User: The target is a YggL family protein from Azonexaceae, possibly just one domain of it, and the binder is a nanobody. Where do they meet?

Target: MTTRHNHRQRKKLHLGEYKELGFTVEIQFVEGLSDAAQDAFLDAFVGQVIEVRKLMYGGSFSYGFVCRDTRADATEEDRTAVREWLAQRSEVQSASVSELVDAWR

Starting nanobody: QVQLQESGGGLVQAGGSLRLSCAASGRTIDNKDVAWFRQTPGKEREFVAAIFWLTGKTLYADSVKGRLTISRGNAKNTVSLQMNVLKPDDTAVYYCAARDFEGGQMNTYWGQGTQVTVSS

The predicted pose of the binder on its target:
């Protein structure tokens, strides 16, 4: 499939087409976490890893999208930082972070 | 499905203002991230602004910061783009887009577009 190959190579090499790349986050909270505790968790998430890294978070409490606060792409380092921050949180039973994808495909 | 319709476009002199509106029918957009894009003939769509539902945060392209403001509309199921100090370079078709994460996947819905023309 020549079109898919060419698109992937251009995206990887940043030739001729620029997209805002980000990644999805899925979070499963521990059972019984109160609404207030979930709100406090979101404030910590946004304040301690998202905004510190000049990122933004959209979507819901448990499934959302992370992108940069500019038109620049999110990076693999951003993905790692978010994943590791979530893994350290006692509120989180499990979490996953996707590959880099287009924010508004 | 959500269906989006932009309105509020038109002809305005440079330095003037317009207020665009994005109205949804079908499913609500009150719980969705919403963005505005614009496009001139022969170019790719350009991101303009977004408002994120859960956090209420906004994001703007550098070219429009300080002049354009995205907000949830007073009426339910609407998002507005207030456009001030308009320049000829702002001339474009403006599209709204909504994005949700229902069903364990990212879904994006596009509007039909509204023309904005800024004359000098």
């Amino acid at each position: 499939m020549t079109t898919r190959h060419n698109h992937r190579q251009r995206k990887k090499l940043h030739l001729g087409e620029y997209k805002e790349l980000g990644f999805t986050v899925e979070i499963q909270f521990v059972e019984g976490l109160s609404d207030a505790a979930q709100d406090a968790f979101l404030d910590a998430f946004v304040g301690q890893v998202i905004e510190v890294r000049k990122l933004m978070y959209g979507g819901s409490f448990s499934y959302g999208f992370v992108c940069r606060d500019t038109r620049a792409d999110a990076t693999e380092e951003d993905r790692t930082a978010v994943r590791e921050w979530l893994a350290q949180r006692s509120e989180v039973q499990s979490a996953s972070v996707s590959e880099l994808v287009d924010a508004w495909r | 499905q959500v269906q989006l319709q932009e309105s509020g476009g038109g002809l305005v002199q440079a330095g003037g203002s317009l207020r665009l509106s994005c109205a949804a029918s079908g499913r609500t957009i009150d719980n969705k991230d919403v963005a505005w894009f614009r496009q001139t003939p022969g170019k790719e769509r350009e991101f303009v602004a977004a408002i994120f539902w859960l956090t209420g945060k906004t994001l703007y392209a550098d070219s429009v910061k300080g002049r354009l403001t995205i907000s949830r509309g007073n009426a339910k199921n609407t998002v507005s783009l207030q456009m001030n100090v308009l320049k000829p370079d702002d001339t474009a078709v403006y599209y709204c887009a909504a994005r949700d994460f229902e069903g364990g996947q990212m879904n994006t819905y596009w509007g039909q577009g509204t023309q904005v023309t800024v004359s000098s």

Model: The site centres on the target's strands and loop from M56 to C67, along with its C-terminal W104. Numbering is sequential along each chain, not by an antibody scheme. Every structure and every effect on binding here is computed, not measured.

User: What happens with D to S at position 33 and F to V at position 101 of the binder?

Model: D33 hydrogen-bonds to the backbone of target G59, and F101 lies against target G59 and Y63 to F65. Predicted binding is much weaker. No reliable pose emerges, so lost reach from the shorter side chains is only a guess.

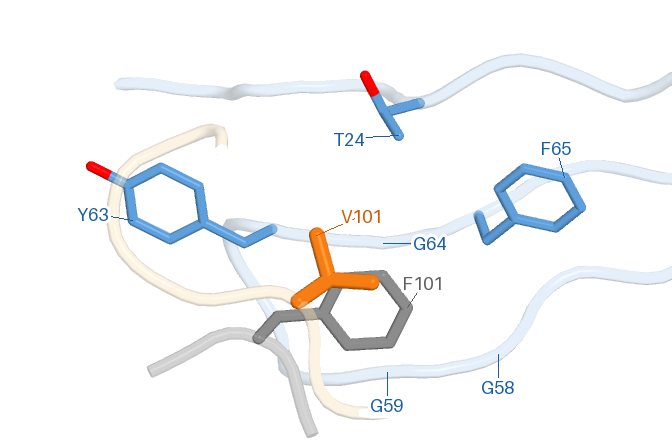
F to V at position 101 near target Y63 and F65, with the old side chain gray, the new one orange and the target blue. Here and below, any dashes link polar atoms that lie close in one sampled model; the text follows the consensus of the predictions, so the two can differ.

User: And D to E at position 33 with L to A at position 54?

Model: D33 bonds to target G59, while L54 rests on target L42 and G59 to F61. This is expected to be a far weaker binder. Its placement is uncertain, but alanine may give up useful hydrophobic packing.

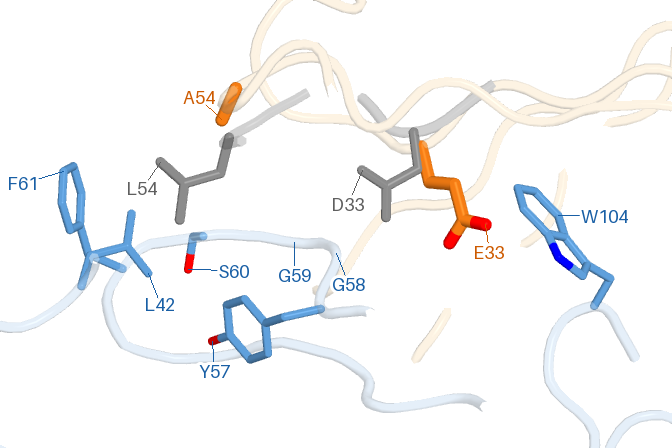
L to A at position 54 and D to E at position 33, overlaid on the earlier pose near target L42, G59 and F61.

User: What about T to N at position 55 and M to E at position 106?

Model: T55 grazes target V46 and Y57, and M106 leans on target F65. Predicted binding weakens. There is no dependable pose, though a charge beside that aromatic ring could be costly.

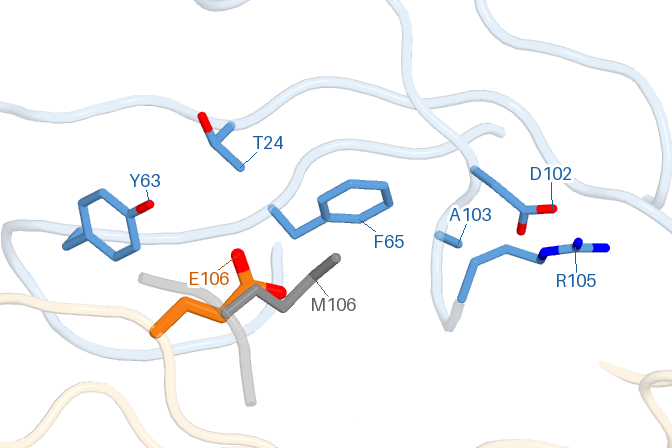
M to E at position 106 near target T24, Y63 and F65.

User: W to T at position 53 and F to Y at position 101?

Model: W53 only brushes target G59, whereas F101 covers the patch around target Y63. Predicted binding is about unchanged, so the parent sequence stays. Tyrosine keeps the same partners, and T53 makes no lasting contact, suggesting the tryptophan adds little.

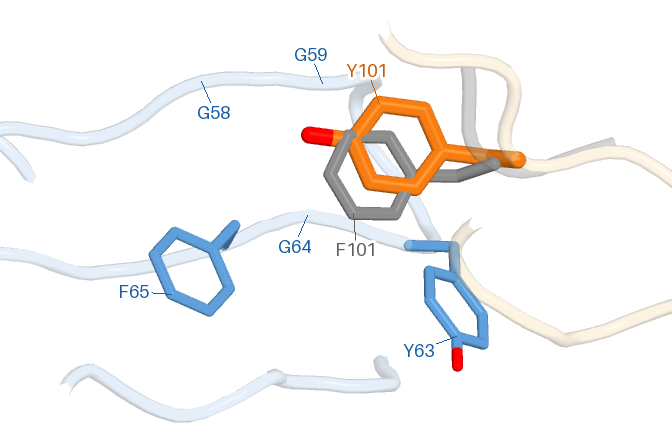
F to Y at position 101 near target G59, Y63 and F65.

User: How about F to V at position 52 and A to M at position 98?

Model: F52 sits on target M56 and G58, and A98 skims target W104. The variant is expected to bind about as well and is not kept. Both new residues hardly reach the target, and the contacts don't explain why losing the ring is tolerated.

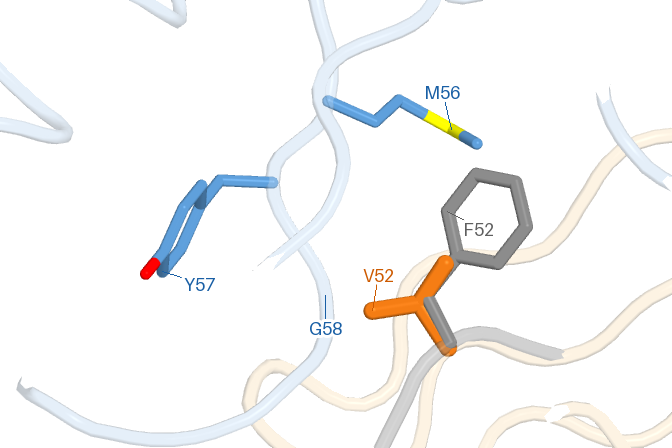
F to V at position 52 near target M56 to G58, with the old binder overlaid on the new pose.

User: L to I at position 54 and F to I at position 101?

Model: L54 meets target L42 and F61, and F101 meets target G59 and Y63 to F65. Predicted binding holds level, leaving the parent sequence in place. I54 adds target Y57 and G58, while I101 loses G59. Isoleucine probably preserves enough hydrophobic packing.

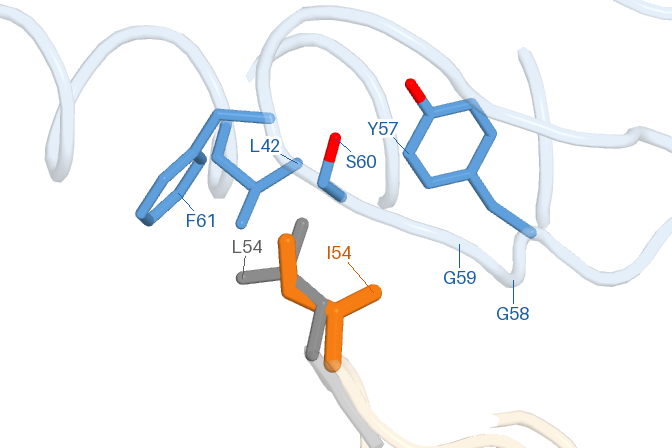
L to I at position 54 near target L42, Y57 and F61.

User: What of F to L at position 101 and G to E at position 104?

Model: F101 spans target G59 and Y63 to F65, and binder G104 just reaches Y63. Predicted binding is similar, and neither substitution is kept. L101 retains only Y63, and E104 sits near the like-charged target E26, so the contacts leave this tolerance unexplained.

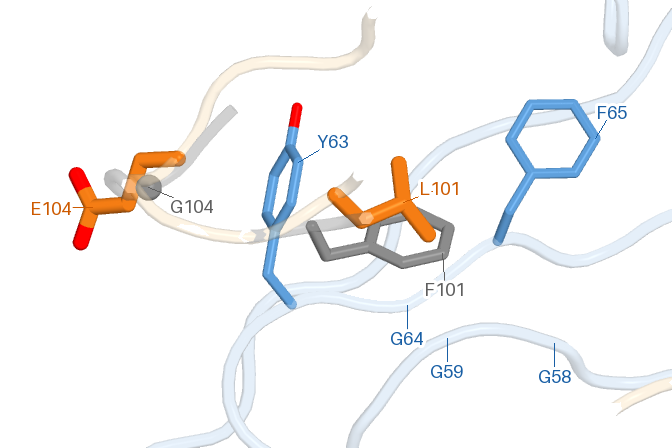
F to L at position 101 and G to E at position 104 near target Y63, with the old binder overlaid on the new pose.

User: F to Y at position 101 and G to N at position 104?

Model: F101 covers that same patch, and G104 offers target Y63 very little. This is expected to be a stronger binder, and it becomes the parent sequence. Y101 adds target G58. N104 hydrogen-bonds to target E26, lies against Y63 and forms a backbone hydrogen bond with it. These bonds plausibly secure the binder's CDR3 loop, though this step doesn't separate the substitutions.

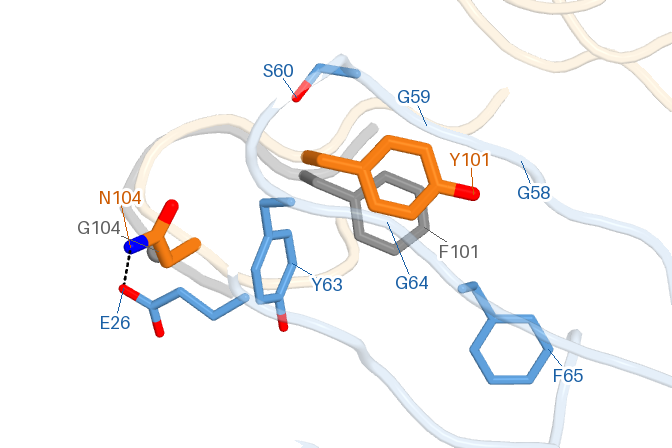
F to Y at position 101 and G to N at position 104 near target E26, G58 and Y63.

User: Y to R at position 101 and N to K at position 104?

Model: Y101 covers target G58, G59 and Y63 to F65, while N104 bonds to target E26 and Y63. Predicted binding is far weaker. R101 keeps only Y63, and K104 scarcely meets it. Losing both packing and hydrogen bonds is the likely cause.

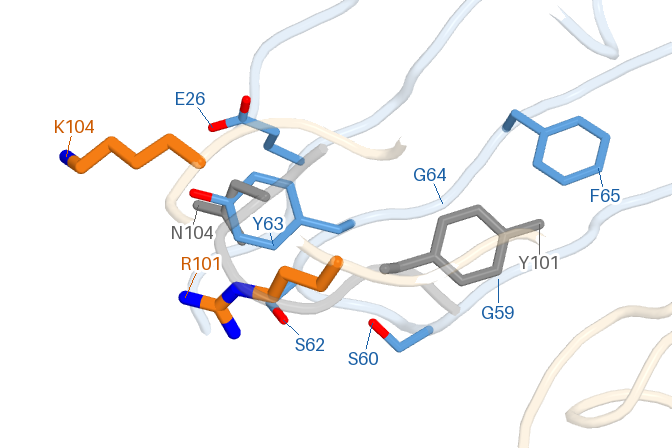
Y to R at position 101 and N to K at position 104 near target E26, Y63 and F65.

User: And K to Y at position 57 with N to Y at position 104?

Model: K57 forms a salt bridge with target E51, and N104 bonds to target E26. A weaker binder is expected. The binder's new Y57 hydrogen-bonds to E51, and its Y104 touches E26 without bonding to it. Added bulk may not repay the lost polar pairings.

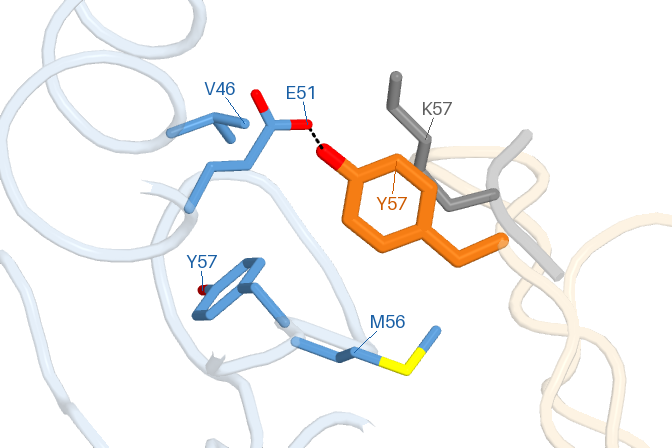
K to Y at position 57 near target V46, E51 and M56.

User: D to E at position 33 and R to K at position 99?

Model: D33 and R99 hydrogen-bond to the target backbone at G59 and A103, respectively. Predicted binding hardly moves, and the parent sequence stands. Both bonds survive, probably because each substitution keeps similar chemistry. This also points to the alanine at binder position 54 as the likelier problem in the second step.

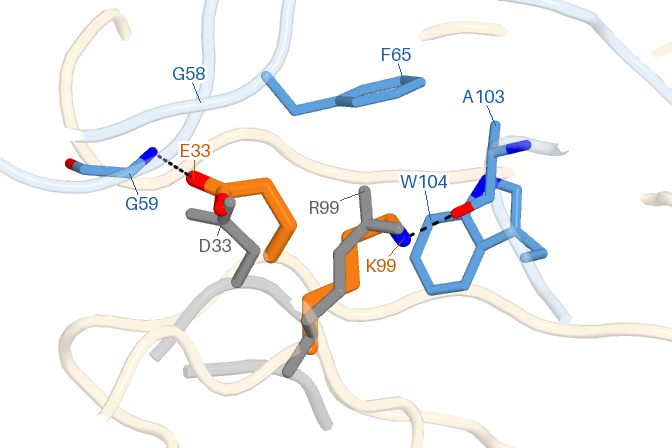
R to K at position 99 and D to E at position 33 near target G59, A103 and W104.

User: What about D to S at position 33 and F to L at position 52?

Model: D33 holds target G59, and F52 lies along target M56 to G58. This is expected to be a much weaker binder, with no trustworthy pose. Both steps with S33 fare badly, while a smaller residue at 52 is tolerated earlier, so serine is the suspect, though never tested alone.

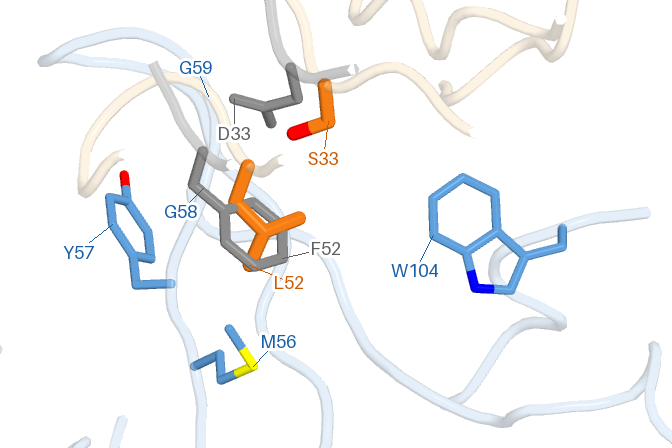
F to L at position 52 and D to S at position 33 near target M56 to G59.

User: N to R at position 104 and T to V at position 108?

Model: N104 bonds to target E26 and Y63, and T108 grazes target W104. Predicted binding is weaker. R104 gains a salt bridge to E26 and V108 settles against W104, but perhaps neither makes up for losing Y63.

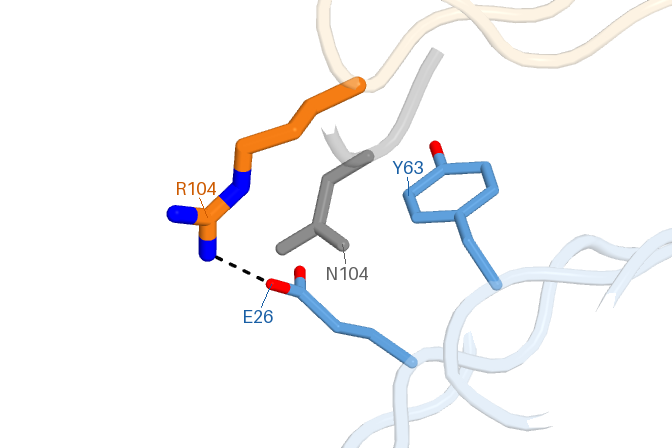
N to R at position 104 near target E26 and Y63.

User: T to I at position 55 and N to G at position 104?

Model: T55 lightly touches target V46 and Y57, and N104 links target E26 and Y63. The variant is expected to bind more weakly. I55 rests on target M56 and Y57, but glycine loses the asparagine's hydrogen bonds, which probably matter more.

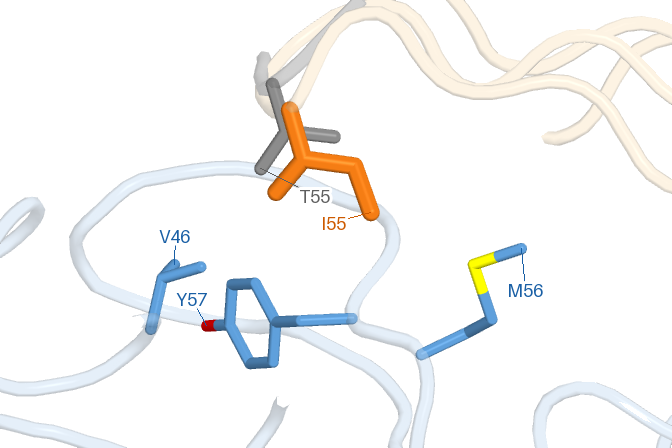
T to I at position 55 near target V46, M56 and Y57.

User: How about W to Y at position 53 and R to W at position 99?

Model: W53 skims target G59, while R99 bonds to target A103 and lies against W104. Predicted binding comes out weaker. Y53 has no stable contact, and W99 keeps W104 but loses the bond. The pose shifts and binder N104 loses its backbone bond to target Y63, suggesting the bulky ring fits poorly.

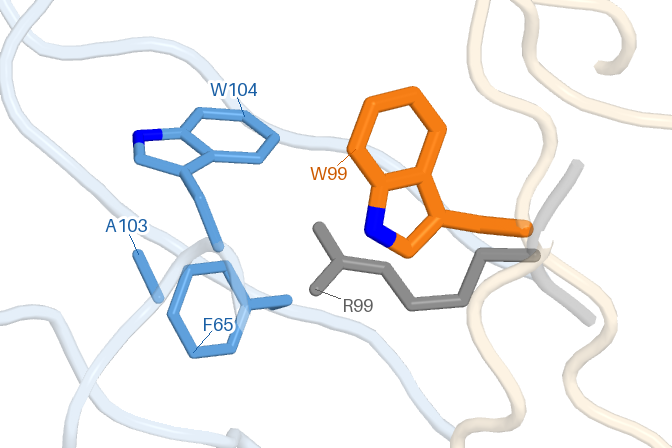
R to W at position 99 near target F65, A103 and W104.

User: F to K at position 52 and T to W at position 108?

Model: F52 covers target M56 to G58, and T108 brushes target W104. Much weaker binding is predicted. Without a reliable pose, a buried lysine charge and crowding by tryptophan are both possible reasons.

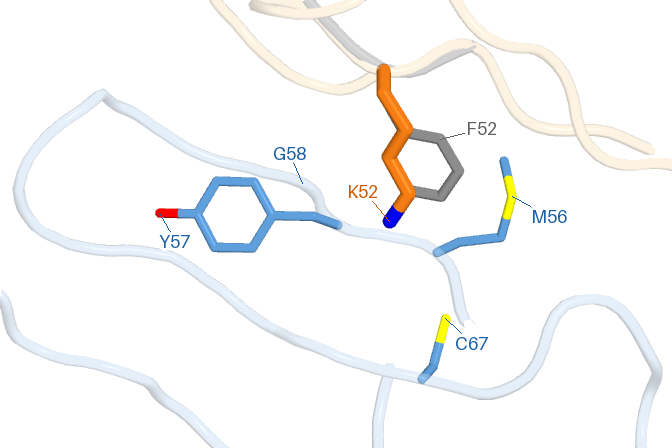
F to K at position 52, overlaid on the earlier pose near target M56, G58 and C67.

User: A to M at position 50 and T to I at position 55?

Model: A50 hardly reaches target W104, and T55 is similarly loose against target V46 and Y57. Predicted binding is stronger, making this the parent sequence. M50 now presses on W104 and I55 on Y57, while binder F52 gains target C67 and binder T108 closes on W104. The larger hydrophobic side chains probably fill gaps, though their separate shares are unknown.

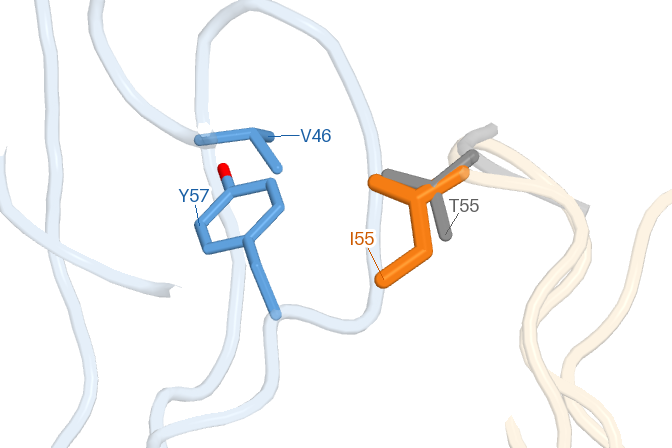
T to I at position 55 near target V46 and Y57.

User: And N to S at position 107 with T to F at position 108?

Model: N107 has no consistent target contact, and T108 rests on target W104. The result is expected to be a stronger binder, and both substitutions carry forward. F108 spreads across target A103, W104 and R105, while S107 stays clear. Broader packing is a plausible reason, but neither substitution is tested alone.

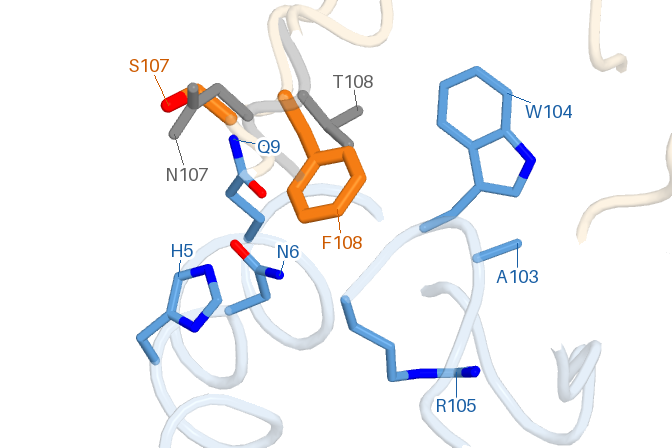
T to F at position 108 and N to S at position 107, with target A103 to R105 and the old binder overlaid on the new pose.

User: D to S at position 30 and N to T at position 31?

Model: Neither residue steadily touches the target. Predicted binding stays about the same, and the parent sequence is retained. The replacements also stay off the interface, which probably explains this, although binder D33 loses its bond to target G59.

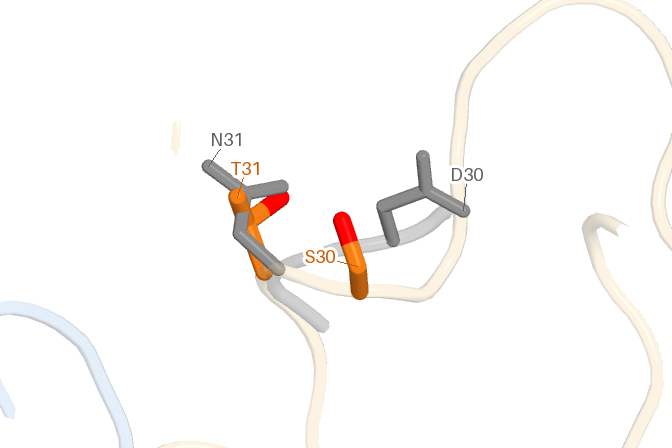
D to S at position 30 and N to T at position 31, with no target residue close enough to draw.

User: Which design comes out best?

Model: It carries M50, I55, Y101, N104, S107 and F108. Its interface is confidently modelled, and it is expected to be a much stronger binder than the starting nanobody.

Best design: QVQLQESGGGLVQAGGSLRLSCAASGRTIDNKDVAWFRQTPGKEREFVAMIFWLIGKTLYADSVKGRLTISRGNAKNTVSLQMNVLKPDDTAVYYCAARDYEGNQMSFYWGQGTQVTVSS

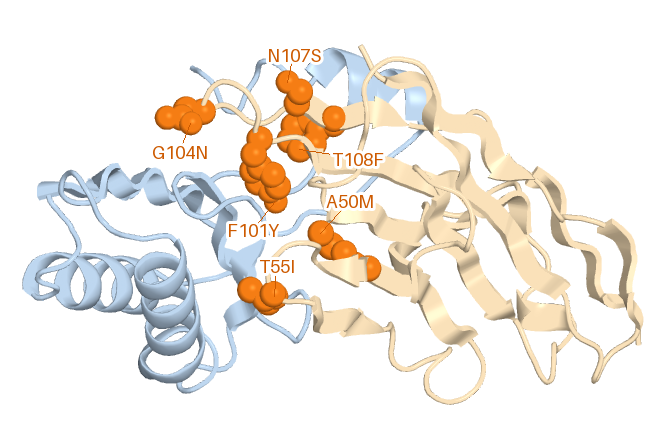
The final complex, with the target pale blue, the binder pale orange and side chains that differ from the start as orange spheres.

User: So what does this target want from a binder?

Model: The predictions favor enclosing target W104 with hydrophobic side chains, including binder M50 and F108 alongside A35, F37, A97 and W110. Nearby, arginine or lysine at binder position 99 bonds to the backbone of target A103.

Along the target's strands and loop, they favor leucine or isoleucine at binder position 54, isoleucine at 55, methionine at 106, and nonpolar surface at 52 and 101, where the best design has phenylalanine and tyrosine. The preferred polar partners are an acidic residue at 33 beside target G59, lysine at 57 for target E51, and asparagine at 104 for target E26 and Y63.

Because the substitutions come in pairs, the warnings are tentative. The predictions disfavor designs with serine at 33, alanine at 54, tryptophan at 99, charges at 52, 101 or 106, or a replacement for asparagine at 104.